# Nanobody design against Sphingorhabdus TonB

The nanobody covers a surface formed by a strand, its preceding loop and a neighbouring helix on the energy transducer TonB from Sphingorhabdus. All structures and outcomes here are predicted rather than measured, so real binding may differ.

Target sequence: MAMKPILYTGICAAMLCAAPCSASSAEGSGVASSVEAITADYPVRALREGRQGTVIVQVTVAPDGRPKSCLVSSSSGHADLDRAACTSAMRAGGFPPISAQAGERHYLRKAEFRIEE

Starting nanobody: QVQLQESGGGLVMTGGSLRLSCAVSGRTFSGMPMAWFRQAPGKEREFVSGMLWDGDYTYSADSVKDRFTISRDKTKNTVYLQMNSLKPEDTAVYYCAALDDNYGFDYEDEDTYDYWGQGTQVTVSS

Modelled complex:
């Protein structure tokens, strides 16, 4: 039995300790999240046991718009929620095709798991 | 733990078809990444096609996406690779692979997968 440790080094955190990139701050009045939200299927056991959190994943998309990989960029702290976020992001679609010369694209997606009650 | 065993390989003529099977023993779950890889003599192992266990989503390498279809039968705990319009360059040992979790996976990266079958030989002759 093998566990494959996945290195999720807070990609955003490592890049932020250097001086803020001045060019990046010009895209709006403040740092607005460019992370598009998705609706993810809430895992039944997580819902029953009250696990909540937010997952940010990076989806890599082939030029034809098909998702080919998913990387957890910011974990919820719960493996089942993180898995559900990647599964949902891979199935959601909505990635337009582009020129094959442009290569792969990376998109950030946010899945929020909250229990209203 | 997961065990994988391939079958269905053999000799086939160019233009023919073949269906490979991968019997899955042990734990499965919705969202479990599954894939087929192949290795031709003298070459590195390469990705062929992948899917999530309980989903309709599939992803195939460009070289085979119009000819090969990955699927599964949950009743038989089996993953299939339907290979049509076979060419001599498809000659290889074909391997089934699975990841027992999906902590950030890439279908094409063989290091993603924790479990592998022993392989089944496919030979496409002229």
């Amino acid at each position: 039995m093998a566990m494959k440790p996945i290195l999720y080094t807070g990609i955003c955190a490592a890049m932020l300790c250097a001086a803020p990139c001045s060019a990046s701050s010009a895209e709006g009045s403040g740092v607005a999240s460019s992370v598009e939200a998705i609706t993810a299927d809430y895992p039944v056991r997580a819902l029953r046991e009250g696990r909540q959190g937010t997952v940010i994943v990076q989806v890599t998309v082939a030029p034809d718009g098909r998702p080919k990989s998913c990387l957890v960029s910011s974990s919820s702290g719960h493996a089942d929620l993180d898995r559900a976020a990647c599964t949902s992001a891979m199935r959601a679609g909505g990635f337009p095709p582009i020129s094959a010369q442009a290569g792969e694209r990376h998109y950030l997606r946010k899945a929020e798991f909250r229990i209203e009650e | 733990q997961v065990q994988l065993q391939e079958s269905g390989g053999g000799l086939v003529m160019t233009g023919g078809s073949l269906r490979l099977s991968c019997a899955v023993s042990g734990r499965t779950f919705s969202g479990m990444p599954m894939a087929w890889f192949r290795q031709a003599p003298g070459k590195e192992r390469e990705f062929v096609s992948g899917m999530l266990w309980d989903g309709d989503y599939t992803y195939s390498a460009d070289s085979v996406k119009d000819r090969f279809t990955i699927s599964r039968d949950k009743t038989k705990n089996t993953v299939y690779l339907q290979m049509n319009s076979l060419k001599p360059e498809d000659t290889a040992v074909y391997y089934c692979a699975a990841l027992d979790d999906n902590y950030g996976f890439d279908y094409e990266d063989e290091d993603t997968y924790d479990y592998w079958g022993q392989g089944t030989q496919v030979t496409v002759s002229s």

Numbering is sequential along each chain, without an antibody scheme. Every substitution is in the binder, and each step modifies the working design, the best so far.

## 1. p.Tyr59Pro, p.Asp114Gly and p.Tyr115Arg

Tyr59 in CDR2 rests against target Arg66 and Lys68. In CDR3, Asp114 grazes target Ala2 and Lys4, while Tyr115 has no stable partner. Taken together, the substitutions appear to disfavor predicted binding. No reliable binding geometry emerges, perhaps because proline removes both an aromatic surface and a backbone NH.

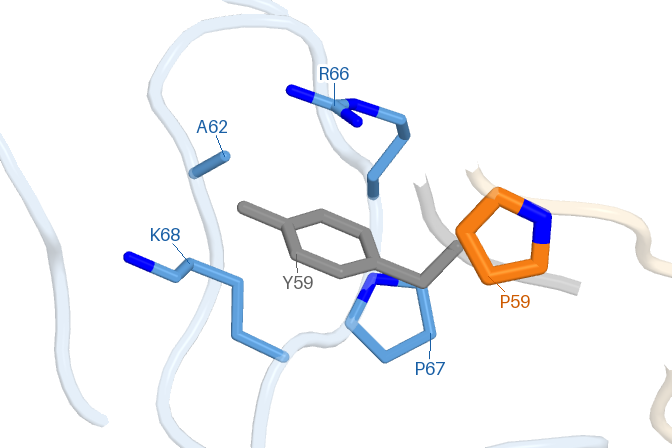
The p.Tyr59Pro site, with the old side chain gray, the new one orange, and target Ala62, Arg66, Pro67 and Lys68 blue. The close-ups each come from a single predicted structure, whose polar contacts are dashed; the text goes by what most predictions agree on, which may be fewer bonds.

## 2. p.Gly55Pro and p.Glu108Pro

Gly55 in CDR2 makes no lasting contact, whereas Glu108 in CDR3 forms a salt bridge with target Lys68. The variant is predicted to be a much weaker binder than the working design. Its placement is uncertain, and either the lost charge pair or backbone strain from proline could be responsible.

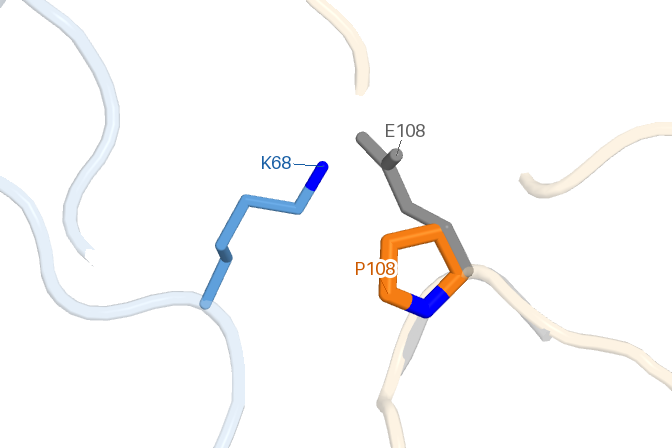
The p.Glu108Pro substitution beside target Lys68, overlaid on the earlier pose.

## 3. p.Tyr59Pro and p.Thr112Ser

Tyr59 lies against target Arg66 and Lys68, and the backbone of CDR3 Thr112 hydrogen-bonds to target Lys4. Computationally, the pair binds very unfavorably compared with the working design. No clear complex forms. Serine could preserve a backbone bond, so proline is the likelier cause, though it is not tested alone.

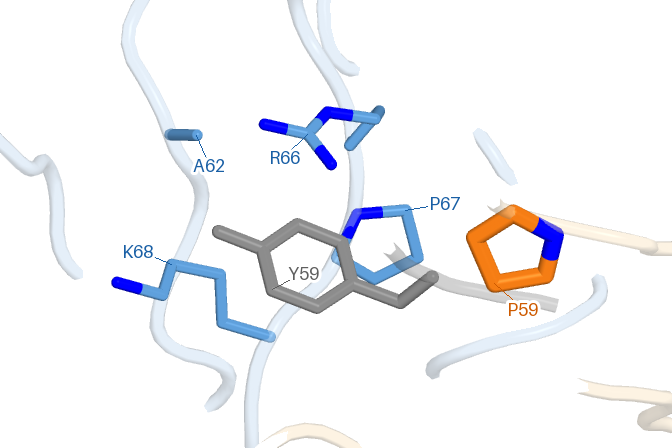
The p.Tyr59Pro substitution near target Arg66, Pro67 and Lys68.

## 4. p.Ser30Gln, p.Gly104Val and p.Asp111Tyr

Ser30 in CDR1 brushes target Arg91. In CDR3, Gly104 skims target Cys70 through Val72, and the Asp111 backbone bonds to target Lys4. As a set, these substitutions are expected to strongly disfavor binding. New contacts cannot be assigned, but branched valine may fit poorly against the strand.

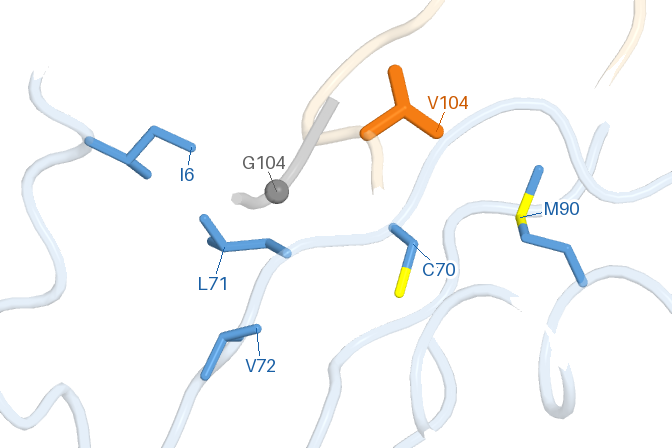
The p.Gly104Val substitution near target Cys70, Leu71 and Val72, overlaid on the earlier pose.

## 5. p.Phe29Thr and p.Phe105Leu

Phe29 in CDR1 leans on target Arg83. Phe105 in CDR3 pairs backbones with target Cys70 and nestles against it and Met90. The variant is modelled as a far weaker binder. It has no dependable placement, possibly because the smaller side chains cannot replace the packing of two rings.

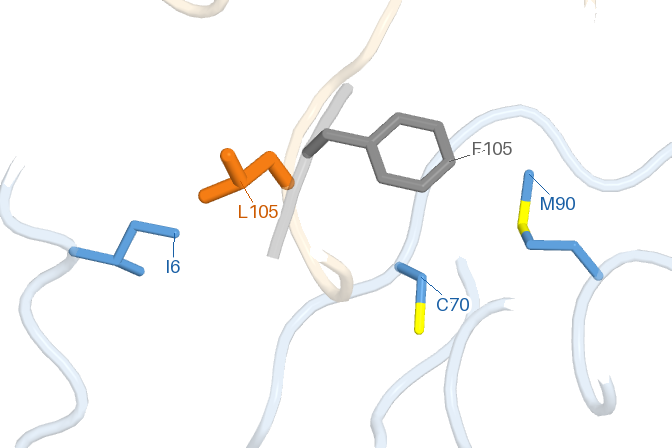
The p.Phe105Leu substitution near target Cys70 and Met90, overlaid on the earlier pose.

## 6. p.Gly104His and p.Asp111Tyr

Gly104 lightly meets the target strand, and Asp111 reaches target Lys4 through its backbone. Computed binding compares very unfavorably with the working design, which remains the starting sequence. The interface is unresolved. Histidine may crowd the strand, but p.Asp111Tyr, shared with step 4, could explain both losses.

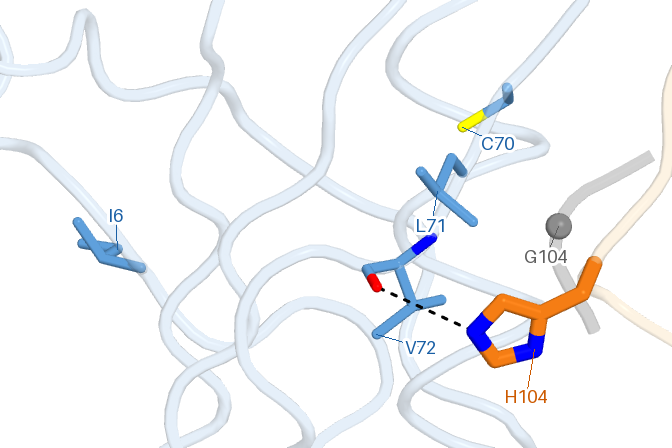
The p.Gly104His substitution beside target Cys70, Leu71 and Val72.

## 7. p.Gly55Glu, p.Gly104Glu and p.Tyr115Met

Gly55 and Tyr115 lack consistent contacts, and Gly104 only skims the target strand. Together, the substitutions strongly favor predicted binding, and this becomes the working design.

Glu55 forms a salt bridge with target Arg91. Binder Glu104 lies along target Leu71 and Val72 and hydrogen-bonds to the Val72 backbone, while Met115 finds no partner. Binder Tyr103 replaces Phe29 and Asn102 in packing against target Arg83, and binder Tyr107 leaves target Met90. The two new polar anchors probably drive the gain, though their shares cannot be separated.

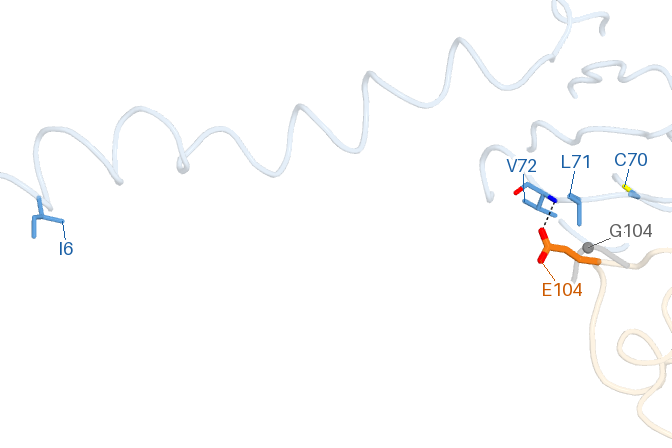
The p.Gly104Glu substitution beside target Cys70, Leu71 and Val72.

## 8. p.Asp106Phe and p.Glu108Asp

In CDR3, Asp106 touches target Ser69 and Glu108 pairs with target Lys68. This variant of the working design is expected to be a much weaker binder. Its docking is uncertain. Aspartate keeps the charge but may lack the reach, and phenylalanine may be ill suited to a small polar neighbour.

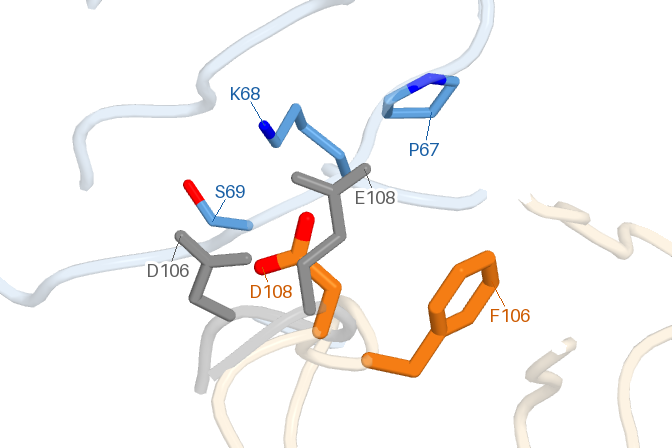
The p.Glu108Asp and p.Asp106Phe substitutions near target Lys68 and Ser69, overlaid on the earlier pose.

## 9. p.Tyr57Phe and p.Tyr107Lys

Tyr57 in CDR2 covers target Pro67 and Met90. Tyr107 in CDR3 rests on target Lys68, their backbones hydrogen-bonded. Computationally, the variant binds far less favorably than the working design. No convincing arrangement emerges. The new lysine may repel target Lys68, and losing the Tyr57 hydroxyl may also matter.

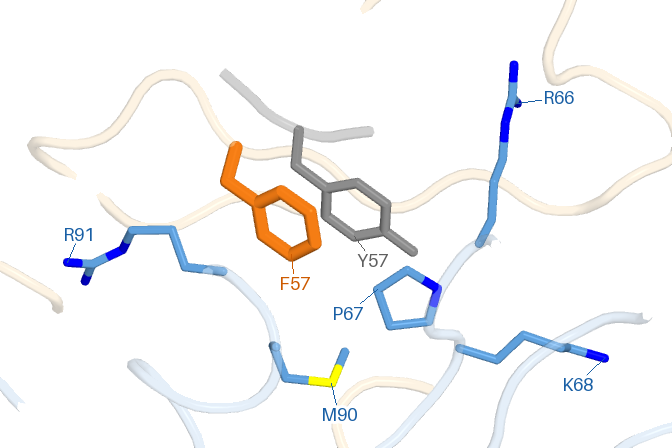
The p.Tyr57Phe substitution near target Pro67, Lys68 and Met90.

## 10. p.Tyr103Trp and p.Phe105Tyr

Tyr103 in CDR3 sits among target Val72, Ala79, Asp82 and Arg83, while Phe105 meets target Cys70 and Met90. As a pair, the substitutions are predicted to sharply disfavor binding. The new contacts are unknown, but tryptophan may be too bulky between strand and helix.

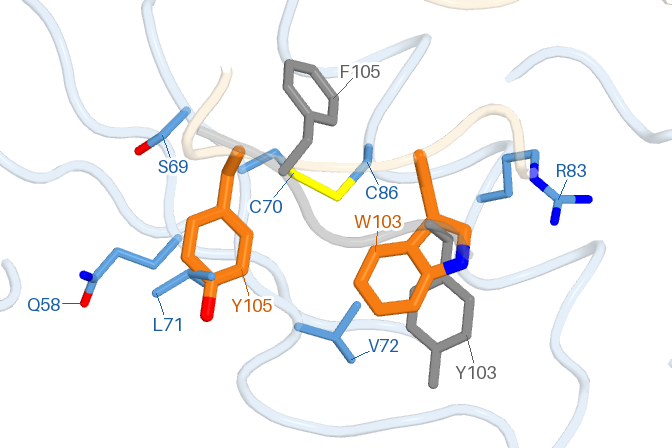
The p.Tyr103Trp and p.Phe105Tyr substitutions near target Cys70, Val72 and Arg83, overlaid on the earlier pose.

## 11. p.Tyr57Arg, p.Tyr103Leu and p.Glu108Arg

Tyr57 contacts target Pro67 and Met90, Tyr103 spans the target's strand and helix, and Glu108 pairs with target Lys68. The result is a far weaker predicted binder. It finds no settled position, plausibly because two added arginines face an already basic surface.

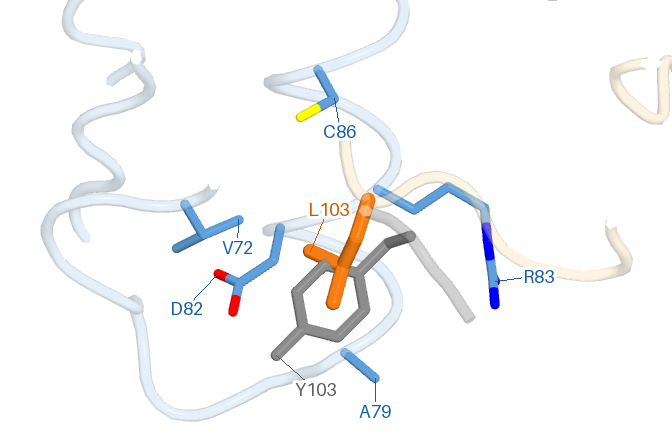
The p.Tyr103Leu substitution near target Val72, Asp82 and Arg83, overlaid on the earlier pose.

## 12. p.Tyr103Ala and p.Tyr107Leu

Tyr103 touches target Val72, Ala79, Asp82 and Arg83, and Tyr107 runs alongside target Lys68. Computationally, this variant binds favorably compared with the working design, and replaces it.

Ala103 still meets target Asp82 and Arg83. Leu107 keeps the packing and backbone bond with target Lys68, and binder Leu52 now reaches target Met90. Neither ring seems necessary, and smaller side chains may let the loops seat better.

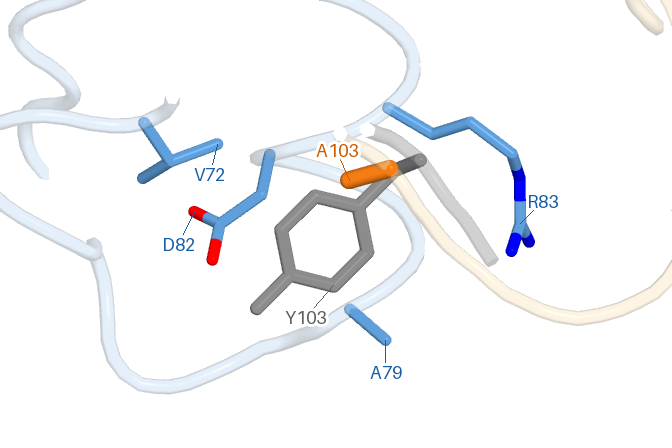
The p.Tyr103Ala substitution among target Val72, Ala79, Asp82 and Arg83.

## 13. p.Phe29Ile, p.Leu52Phe and p.Asp106Gly

Phe29 now has no regular partner, Leu52 in CDR2 contacts target Thr87 and Met90, and Asp106 touches target Ser69. Combined, the substitutions appear to strongly disfavor modelled binding. The complex is poorly defined. Phenylalanine may crowd the helix, or glycine may loosen CDR3.

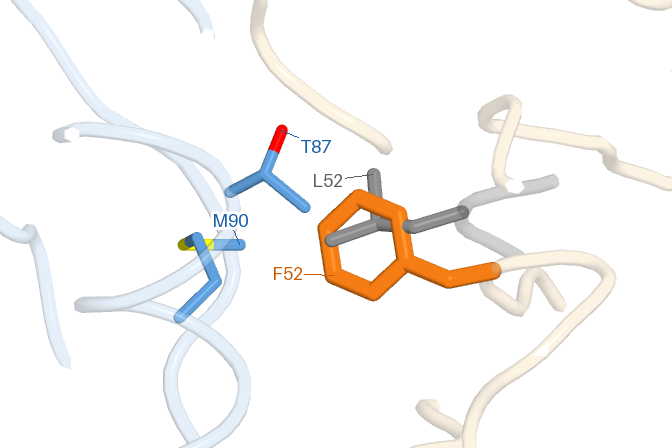
The p.Leu52Phe substitution beside target Thr87 and Met90.

## 14. p.Glu104Ser and p.Phe105Tyr

Binder Glu104 lies along target Leu71 and Val72, and Phe105 against target Cys70 and Met90. The variant is predicted to be a stronger binder and becomes the working design.

Ser104 retains the contact with target Leu71 and the bond to the Val72 backbone, suggesting that no charge is needed here. Tyr105 keeps the earlier contacts and adds target Cys86, while binder Leu107 gains target Met90. Fuller packing against the helix may explain the improvement. The same tyrosine appears in step 10, which points to tryptophan as the problem there, although the backgrounds differ.

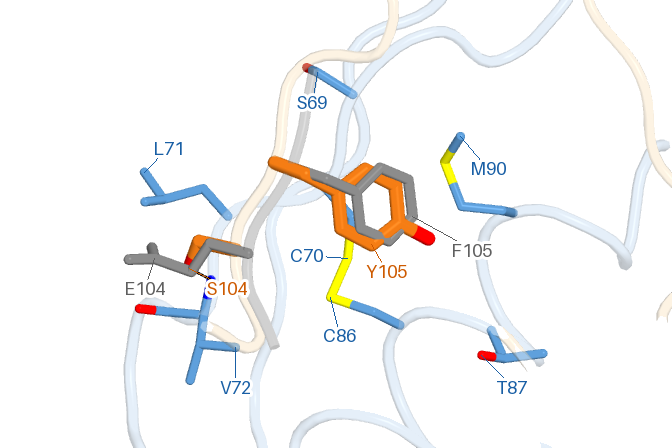
The p.Phe105Tyr and p.Glu104Ser substitutions near target Cys70, Leu71, Val72, Cys86 and Met90.

## 15. p.Ser30Tyr, p.Glu55Trp and p.Tyr59Thr

Ser30 grazes target Thr87, Glu55 touches target Thr87 and pairs with Arg91, and Tyr59 rests on target Arg66 and Lys68. Computed binding is far less favorable than for the working design.

The nanobody shifts. Tyr30 hydrogen-bonds to target Asp41 and Arg91, and Trp55 lies on target Met90 and Arg91 without the salt bridge. Target Arg66 bonds to binder Thr59 and Glu108 but releases Ser60 and Asp62. The new contacts apparently cannot make up for the lost anchors.

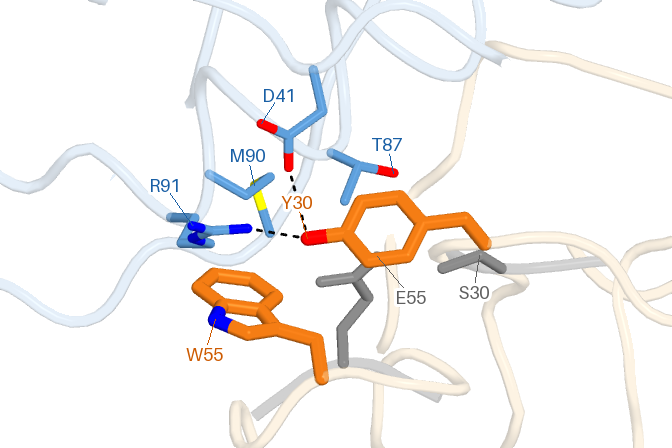
The p.Glu55Trp and p.Ser30Tyr substitutions near target Asp41, Thr87, Met90 and Arg91.

## The resulting design

The best design comes from step 14, and its predicted binding is far better than the starting nanobody's. It carries p.Gly55Glu, p.Tyr103Ala, p.Gly104Ser, p.Phe105Tyr, p.Tyr107Leu and p.Tyr115Met.

Final nanobody: QVQLQESGGGLVMTGGSLRLSCAVSGRTFSGMPMAWFRQAPGKEREFVSGMLWDEDYTYSADSVKDRFTISRDKTKNTVYLQMNSLKPEDTAVYYCAALDDNASYDLEDEDTYDMWGQGTQVTVSS

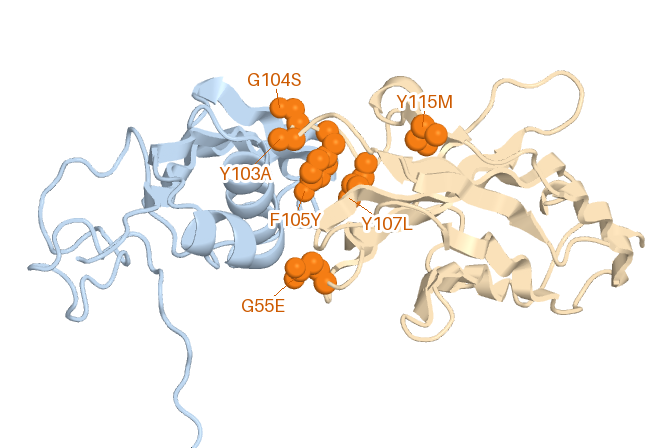
The whole final complex, with the target pale blue, the binder pale orange and the changed side chains as orange spheres.

## What this target wants

The predictions favor a CDR3 whose backbone at positions 105 and 107 pairs with target Cys70 and Lys68. The preferred side chains are small at 103, hydrogen-bonding at 104, aromatic at 105 and hydrophobic at 107. Binder Leu52, Tyr105 and Leu107 gather around target Met90, while binder Tyr57 and Tyr59 cover target Arg66 through Lys68.

Around this core, the predictions favor complementary charges: binder Glu55, Asp62, Lys65 and Glu108 pair with target Arg91, Arg66, Asp64 and Lys68, respectively.

They disfavor variants with proline at binder positions 55, 59 or 108, positive charge at 57, 107 or 108, a shorter acid at 108, or bulkier rings at 52, 55, 103 or 111. Because every step combines substitutions, these preferences for individual positions remain inferences.